The starting design is a 63-residue helical minibinder that lays its second helix across strands and loops of the chemotaxis protein CheW from Paenibacillaceae, with its third helix alongside.

Starting design: MTEKEKQFVEAINELDEDDGVKSYINYFLLLLRNGAEEQFIEVVKELPNGDKVLDIYKRVFGV

Target: MLLEQTQFIEFQIDQERYAFYIEDVQEIIKIQVLKQFPHAIPYVKGVINLRGQIVPVVSLRGLFHYREVEPTKDTRIIFVNHNNSIIGVIVDEVQRVASFSTIQPPPEKVGDMKGSTFVGIGVAEDGLVAIIRIGQIL

The two are predicted to dock like this:
């Protein structure tokens, strides 16, 4: 067995720590003005042209039922792949590439959200990180 | 992708005259996968040649 540590892109929403699998992440950019459509799904903030493809951009705060906030200099869009499509995900900031010594099953609840929303809980030296995949949120 | 989603994407990519709607495939898939049919129809109606996308949707998904 090849022992290569699984890596993640760690980010924050309202100072709570989350991570995507790094293999799901295409790229990360600063927030930009988005094209909006009328009567969009509340957590869909618009679309962006990413190298000729119109990519929907969603608010992770909206999906997780946090209060929406104005973007800051730290606000990022993480573009993730799932099921042969790409989605942009707005987060408050991106922290680091991380590895976890242990990944625990999610508890029944993580905050106000069902544990089944999460792939697992990554254990880091300085705390816990909720691991997600976009297909389990949307 | 499901077989229906593959058929939908393939049919859109076969459109001859339609650079605009092909670039929206990711957004269409987001809406359909989330059961947002009404929003999908609204988006499609705002696009040039959106009627062709709607026809493909109806044919592939049997609606």
């Amino acid at each position: 067995m090849l022992l290569e540590q699984t890596q993640f892109i760690e980010f924050q929403i309202d100072q709570e720590r989350y991570a995507f699998y790094i293999e799901d992440v295409q790229e990360i950019i600063k927030i930009q003005v988005l094209k909006q459509f009328p009567h969009a799904i509340p957590y869909v903030k618009g679309v962006i042209n990413l190298r000729g493809q119109i990519v929907p951009v969603v608010s992770l705060r909206g999906l997780f039922h946090y209060r929406e906030v104005e973007p800051t200099k730290d606000t990022r869009i993480i573009f993730v792949n799932h099921n042969n499509s790409i989605i942009g995900v707005i987060v408050d900031e991106v922290q680091r590439v991380a590895s976890f010594s242990t990944i625990q099953p999610p508890p029944e609840k993580v905050g106000d959200m069902k544990g089944s929303t999460f792939v697992g809980i990554g254990v880091a030296e300085d705390g816990l990180v909720a691991i997600i995949r976009i297909g389990q949120i949307l | 992708m499901t077989e229906k989603e593959k058929q939908f994407v393939e049919a859109i990519n076969e459109l001859d005259e339609d650079d605009g709607v092909k670039s929206y495939i990711n957004y269409f898939l987001l809406l359909l996968r989330n059961g947002a049919e009404e929003q999908f129809i609204e988006v499609v109606k705002e696009l040039p040649n959106g009627d062709k996308v709607l026809d493909i949707y109806k044919r592939v998904f049997g609606v």

The binder's Y24, Y27 and L30 cover a hydrophobic patch that includes the target's F37, I54 and P56. The backbone of binder S23 hydrogen-bonds to that of target I54, while the binder's N26 and R33 meet the target between N83 and I86. All structures here, and whether each change helps or harms binding, are computed predictions that no measurement has confirmed.

Q: What happens with N to M at position 26 and E to Q at position 42? N26 rests against the target's S85 and I86 and hydrogen-bonds to the I86 backbone; E42 only grazes target P38 and H39.

A: Predicted binding is far weaker, and the model finds no reliable placement. Methionine cannot replace the amide's hydrogen bond, a plausible cause, though the substitutions are not separated.

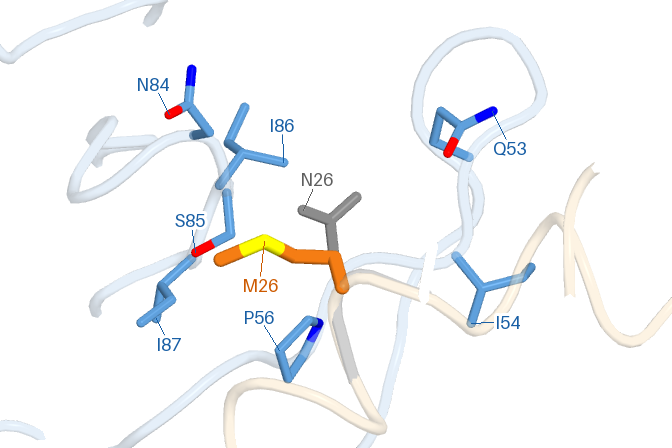
N to M at position 26, overlaid on the earlier pose, with the old side chain gray, the new one orange and target residues, including S85 and I86, blue. The close-ups each come from a single predicted structure, whose polar contacts are dashed; the discussion ignores those that don't recur across predictions.

Q: How about R to E at position 33 with E to M at position 42? R33 lies against target N83, hydrogen-bonding to its backbone and to target S85, while E42 sits at the rim.

A: This step ranks far worse, leaving the complex uncertain. A shorter, negative glutamate probably cannot stand in for arginine as a hydrogen-bond donor, although M42 may contribute.

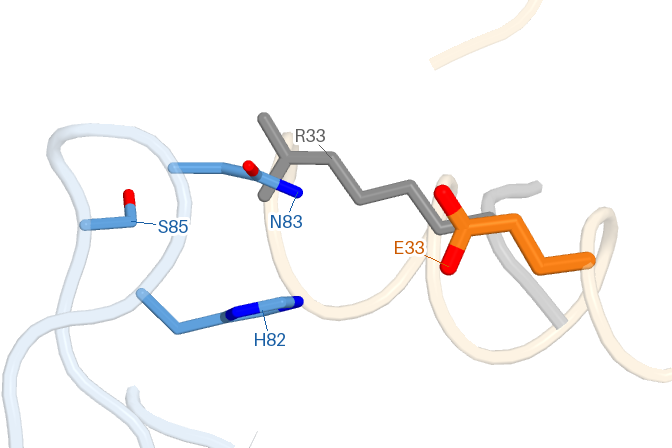
R to E at position 33, beside target H82, N83 and S85.

Q: What follows from L to R at position 29 and L to D at position 47? L29 brushes target S85, and L47, in a binder loop, has no lasting target contact.

A: By the model, the variant is much less likely to bind, and no dependable pose emerges. The old contacts do not explain this; replacing leucines with charges may disturb the binder's own packing.

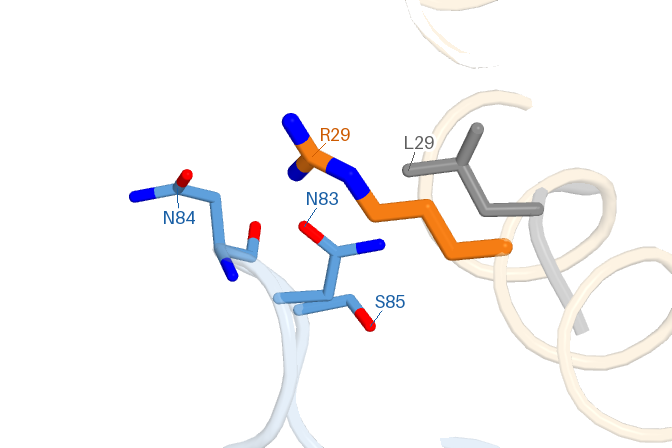
L to R at position 29, overlaid on the earlier pose near target N83, N84 and S85.

Q: Consider E to D at position 10 and D to E at position 19. Neither residue, in the first helix and the following loop, steadily touches the target. What changes?

A: Predicted affinity rises, and both substitutions enter the best design so far. Neither new residue makes a steady contact, but binder Q39 now leans on target I41. The benefit is presumably indirect and cannot be assigned to either alone.

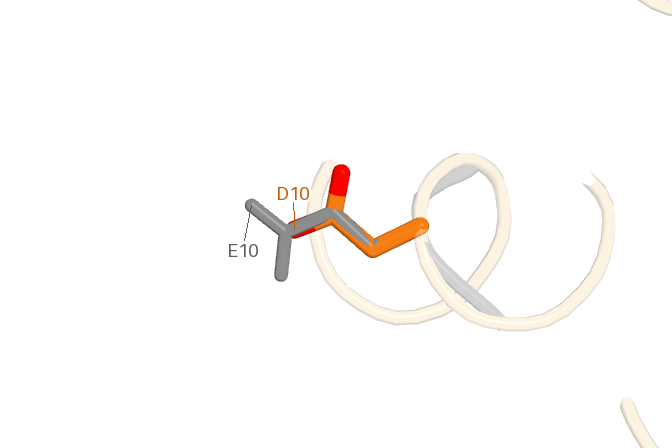
E to D at position 10, with no target residue near enough to draw.

Q: What of E to K at position 5 and Q to N at position 39? E5 skims target N83, and Q39 sits against target A40 and I41.

A: Predicted affinity falls sharply, with no trustworthy pose. The shorter asparagine may fail to reach the target loop, or the charge reversal may be responsible.

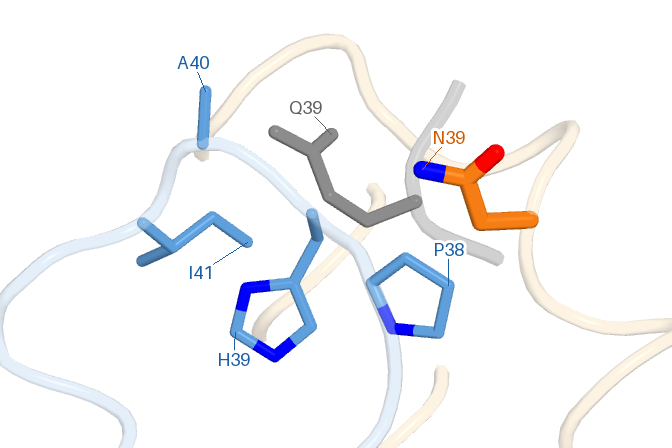
Q to N at position 39, by the target loop from P38 to I41.

Q: And E to R at position 5 with E to L at position 46? E5 is again the light contact with target N83, while E46 lies against target F37 and P38.

A: The pair ranks far worse and cannot be placed with confidence. This step and the previous one both make position 5 positive, which suggests a shared cause without isolating it.

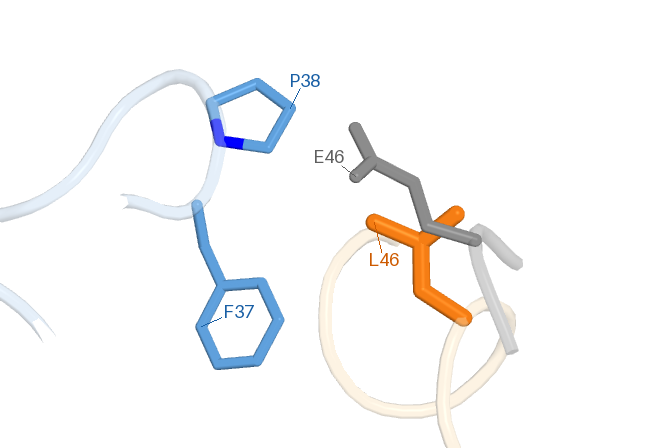
E to L at position 46, next to target F37 and P38.

Q: What do N to Q at position 13 and N to S at position 26 do? N13 has no stable target contact, whereas N26 engages target S85 and I86.

A: They are expected to reduce affinity. S26 keeps the hydrogen bond to the target's I86 backbone but loses the packing, and binder Q39 leaves target I41. Serine may be too small, though Q13 could also matter.

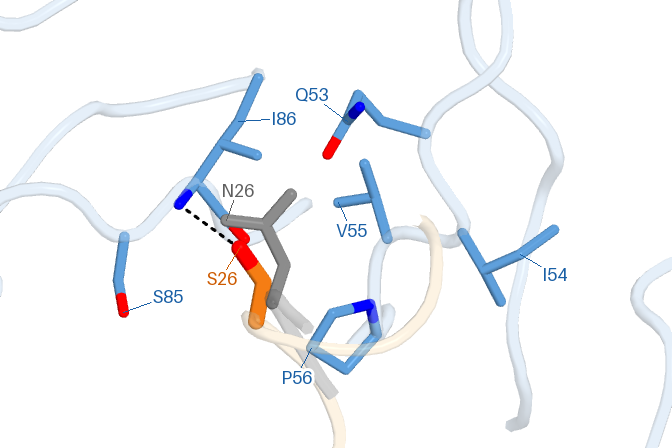
N to S at position 26, among target I54, P56, S85 and I86.

Q: Suppose the only substitution is R to Y at position 33, where arginine hydrogen-bonds to the target's N83 backbone and S85. How does it fare?

A: Predicted binding is much weaker, without a credible pose. Here the loss belongs to position 33: a rigid ring probably cannot reproduce arginine's flexible reach to these polar groups.

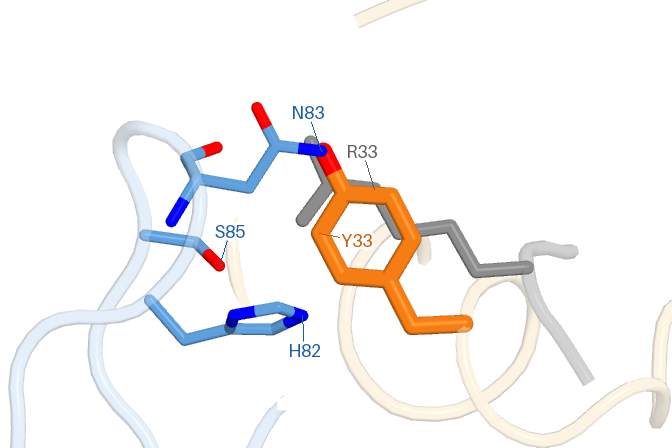
R to Y at position 33, overlaid on the earlier pose beside target H82, N83 and S85.

Q: What about Y to S at position 24? The tyrosine hydrogen-bonds to target K35 and covers target F37 and I54.

A: The model rates binding far less likely and settles on no clear arrangement. Serine retains a hydroxyl but probably neither reaches the lysine nor covers the hydrophobic surface.

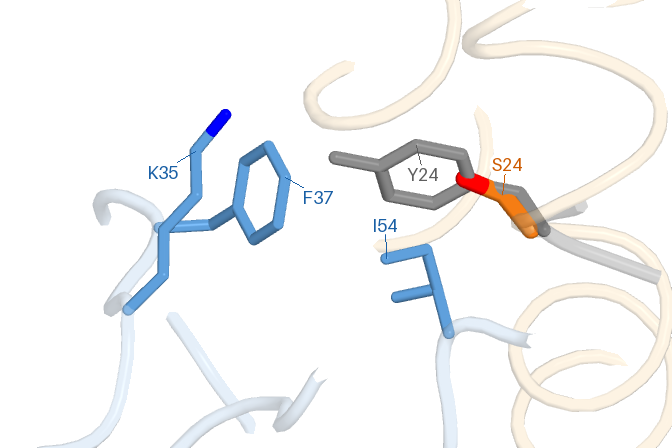
Y to S at position 24, overlaid on the earlier pose with target K35, F37 and I54.

Q: Binder Y27 nestles among the target's F37, V44, V47 and P56. What does Y to F at position 27 bring?

A: It ranks worse. F27 touches the same residues, so the contacts leave the result unexplained. The hydroxyl may help through solvation or the binder's own structure.

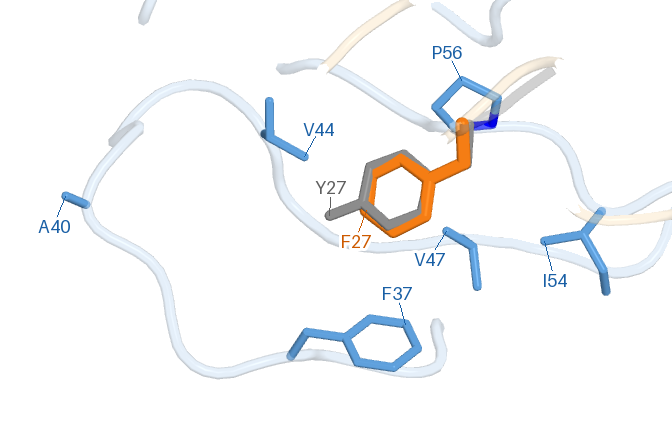
Y to F at position 27, among target F37, V44, V47 and P56.

Q: How does N to S at position 26 behave alone, replacing the amide that meets target S85 and I86?

A: Predicted affinity falls. Serine again keeps the backbone hydrogen bond without the packing. Binder Q39 gains contact with target H39 and a hydrogen bond to the target's I41 backbone, but binder Y24 loses target K35, and binder Y27 loses target V44. The hydrogen bond at position 26 appears insufficient by itself.

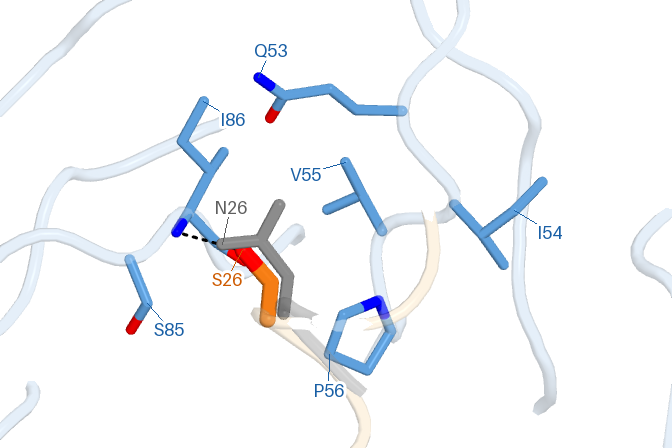
N to S at position 26, with target Q53, I54, S85 and I86.

Q: What if a larger residue faces target S85 and I86, through N to Y at position 26?

A: Predicted binding is weaker. Y26 presses against target Q53, S85 and I86 but lacks the backbone hydrogen bond. Binder R33 also loses its bond to target S85, and binder M1 its packing against target N84. Taken with serine, this suggests that asparagine suits the site by both packing and bonding.

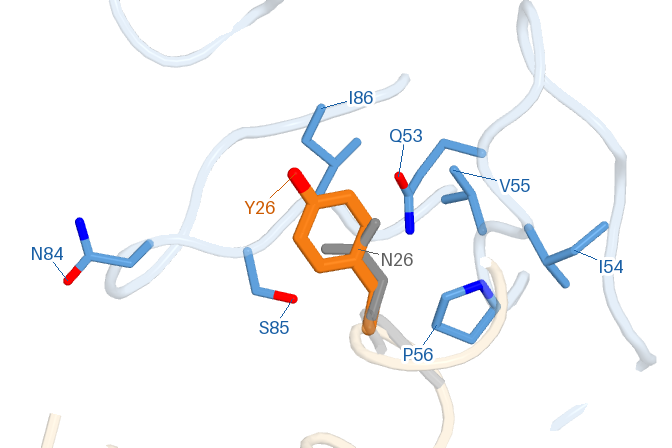
N to Y at position 26, near target Q53, S85 and I86.

Q: Now take N to G at position 26 and Y to P at position 27. N26 bonds to the target's I86 backbone, and Y27 occupies the patch around target F37 and P56. What results?

A: The variant ranks far worse, with no reliable complex. Both side chains' interactions are probably lost, and glycine and proline each tend to destabilize a helix.

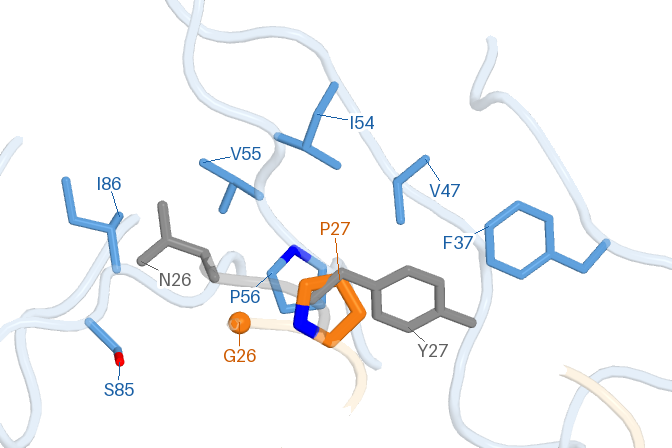
Y to P at position 27 and N to G at position 26, facing target F37, P56, S85 and I86.

Q: How do Y to F at position 24 and L to I at position 31 compare? Y24 meets target K35, F37 and I54, and L31 touches target I41 in the starting design.

A: They are expected to reduce affinity greatly, and the pose becomes uncertain. Phenylalanine cannot hydrogen-bond to the lysine as tyrosine does, and beta-branched isoleucine suits helices less well than leucine; either could be responsible.

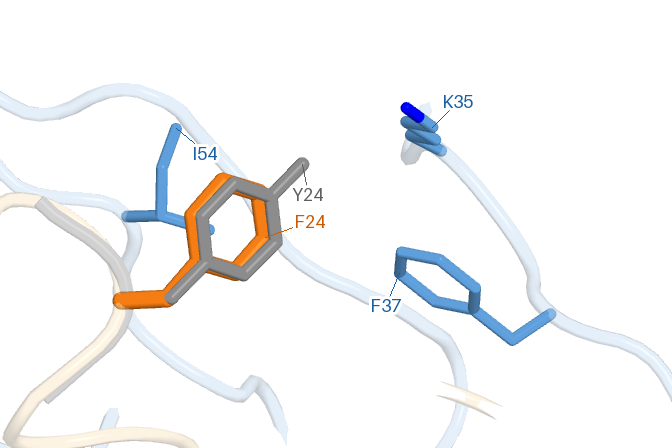
Y to F at position 24, overlaid on the earlier pose by target K35, F37 and I54.

Q: Binder N34 hydrogen-bonds to target Y43. What comes of N to L at position 34?

A: Predicted binding is far stronger, making this the best design so far. L34 gives up the hydrogen bond and settles against target I41 and L138, while binder Y27 loses target V44 and binder Q39 loses target A40. A nonpolar side chain probably suits these neighbors better, and leucine also favors a helix.

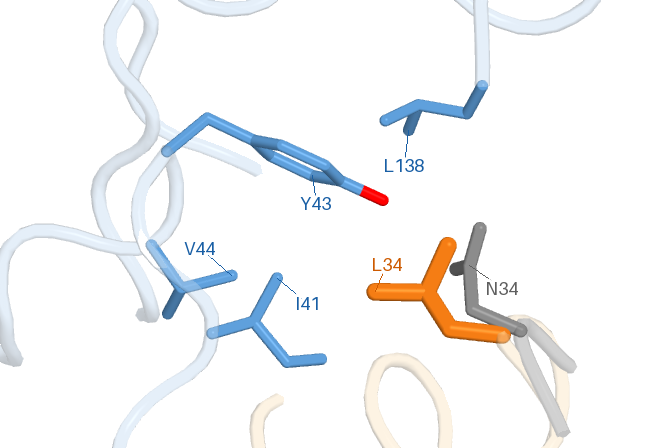
N to L at position 34, among target I41, Y43, V44 and L138.

Q: What about L to F at position 30 with E to S at position 46? At this point L30 touches target P56, and E46 touches target F37.

A: Predicted affinity rises, and both join the best design so far. F30 reaches target V44, P56, V58 and I87, while S46 only grazes target F37. Binder E42 now meets target P38 and hydrogen-bonds to target H39, though binder L34 loses target I41. The ring plausibly fills the hydrophobic surface better, but its share is not isolated.

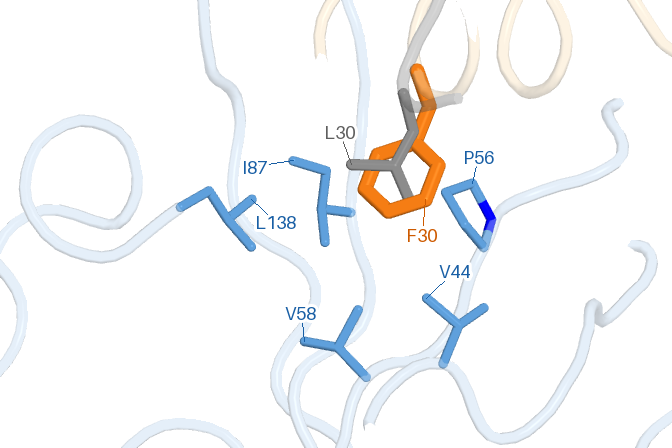
L to F at position 30, against target V44, P56, V58 and I87.

Q: What happens with G to E at position 20 and E to K at position 42? G20, in a loop, has no persistent target contact; E42 rests on target P38 and bonds to target H39.

A: Predicted binding is about unchanged, and neither substitution is kept. E20 makes no steady contact, and K42 only brushes target H39. The contacts of E42 may be worth little, unless the substitutions offset each other.

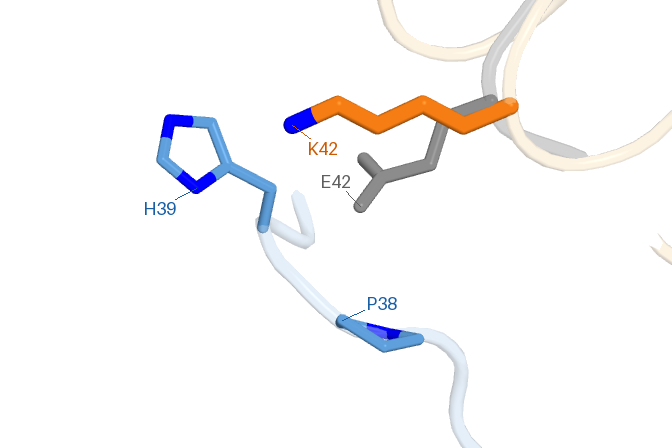
E to K at position 42, beside target P38 and H39.

The best design overall carries E to D at position 10, D to E at position 19, L to F at position 30, N to L at position 34 and E to S at position 46. It ranks far better than the start, and its interface is predicted with confidence.

Final design: MTEKEKQFVDAINELDEDEGVKSYINYFLFLLRLGAEEQFIEVVKSLPNGDKVLDIYKRVFGV

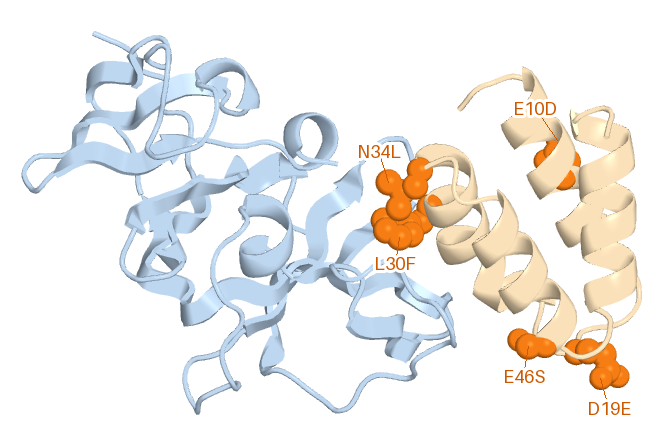
The final complex, with the target pale blue, the binder pale orange and side chains that differ from the start as orange spheres.

Against this target, the predictions favor an intact second helix with a hydrophobic face and well-placed polar groups. They prefer tyrosine at binder position 24, reaching target K35 across F37 and I54, and tyrosine at 27, over target F37, V47 and P56. Leucine at 34 gives the clearest single gain, although its packing is not among the final complex's steady contacts. Phenylalanine at 30, tested only with serine at 46, extends the coverage to target V58 and I87.

At the polar edge, they favor asparagine at binder position 26, which both packs and bonds to the target's I86 backbone, and arginine at 33 for target N83 and S85. They disfavor smaller or bulkier residues at 26, tyrosine at 33 and loss of either interface tyrosine. On the less certain evidence of paired substitutions, they also discourage helix breakers at 26 and 27, positive charge at 5, and charges in place of the binder's L29 and L47.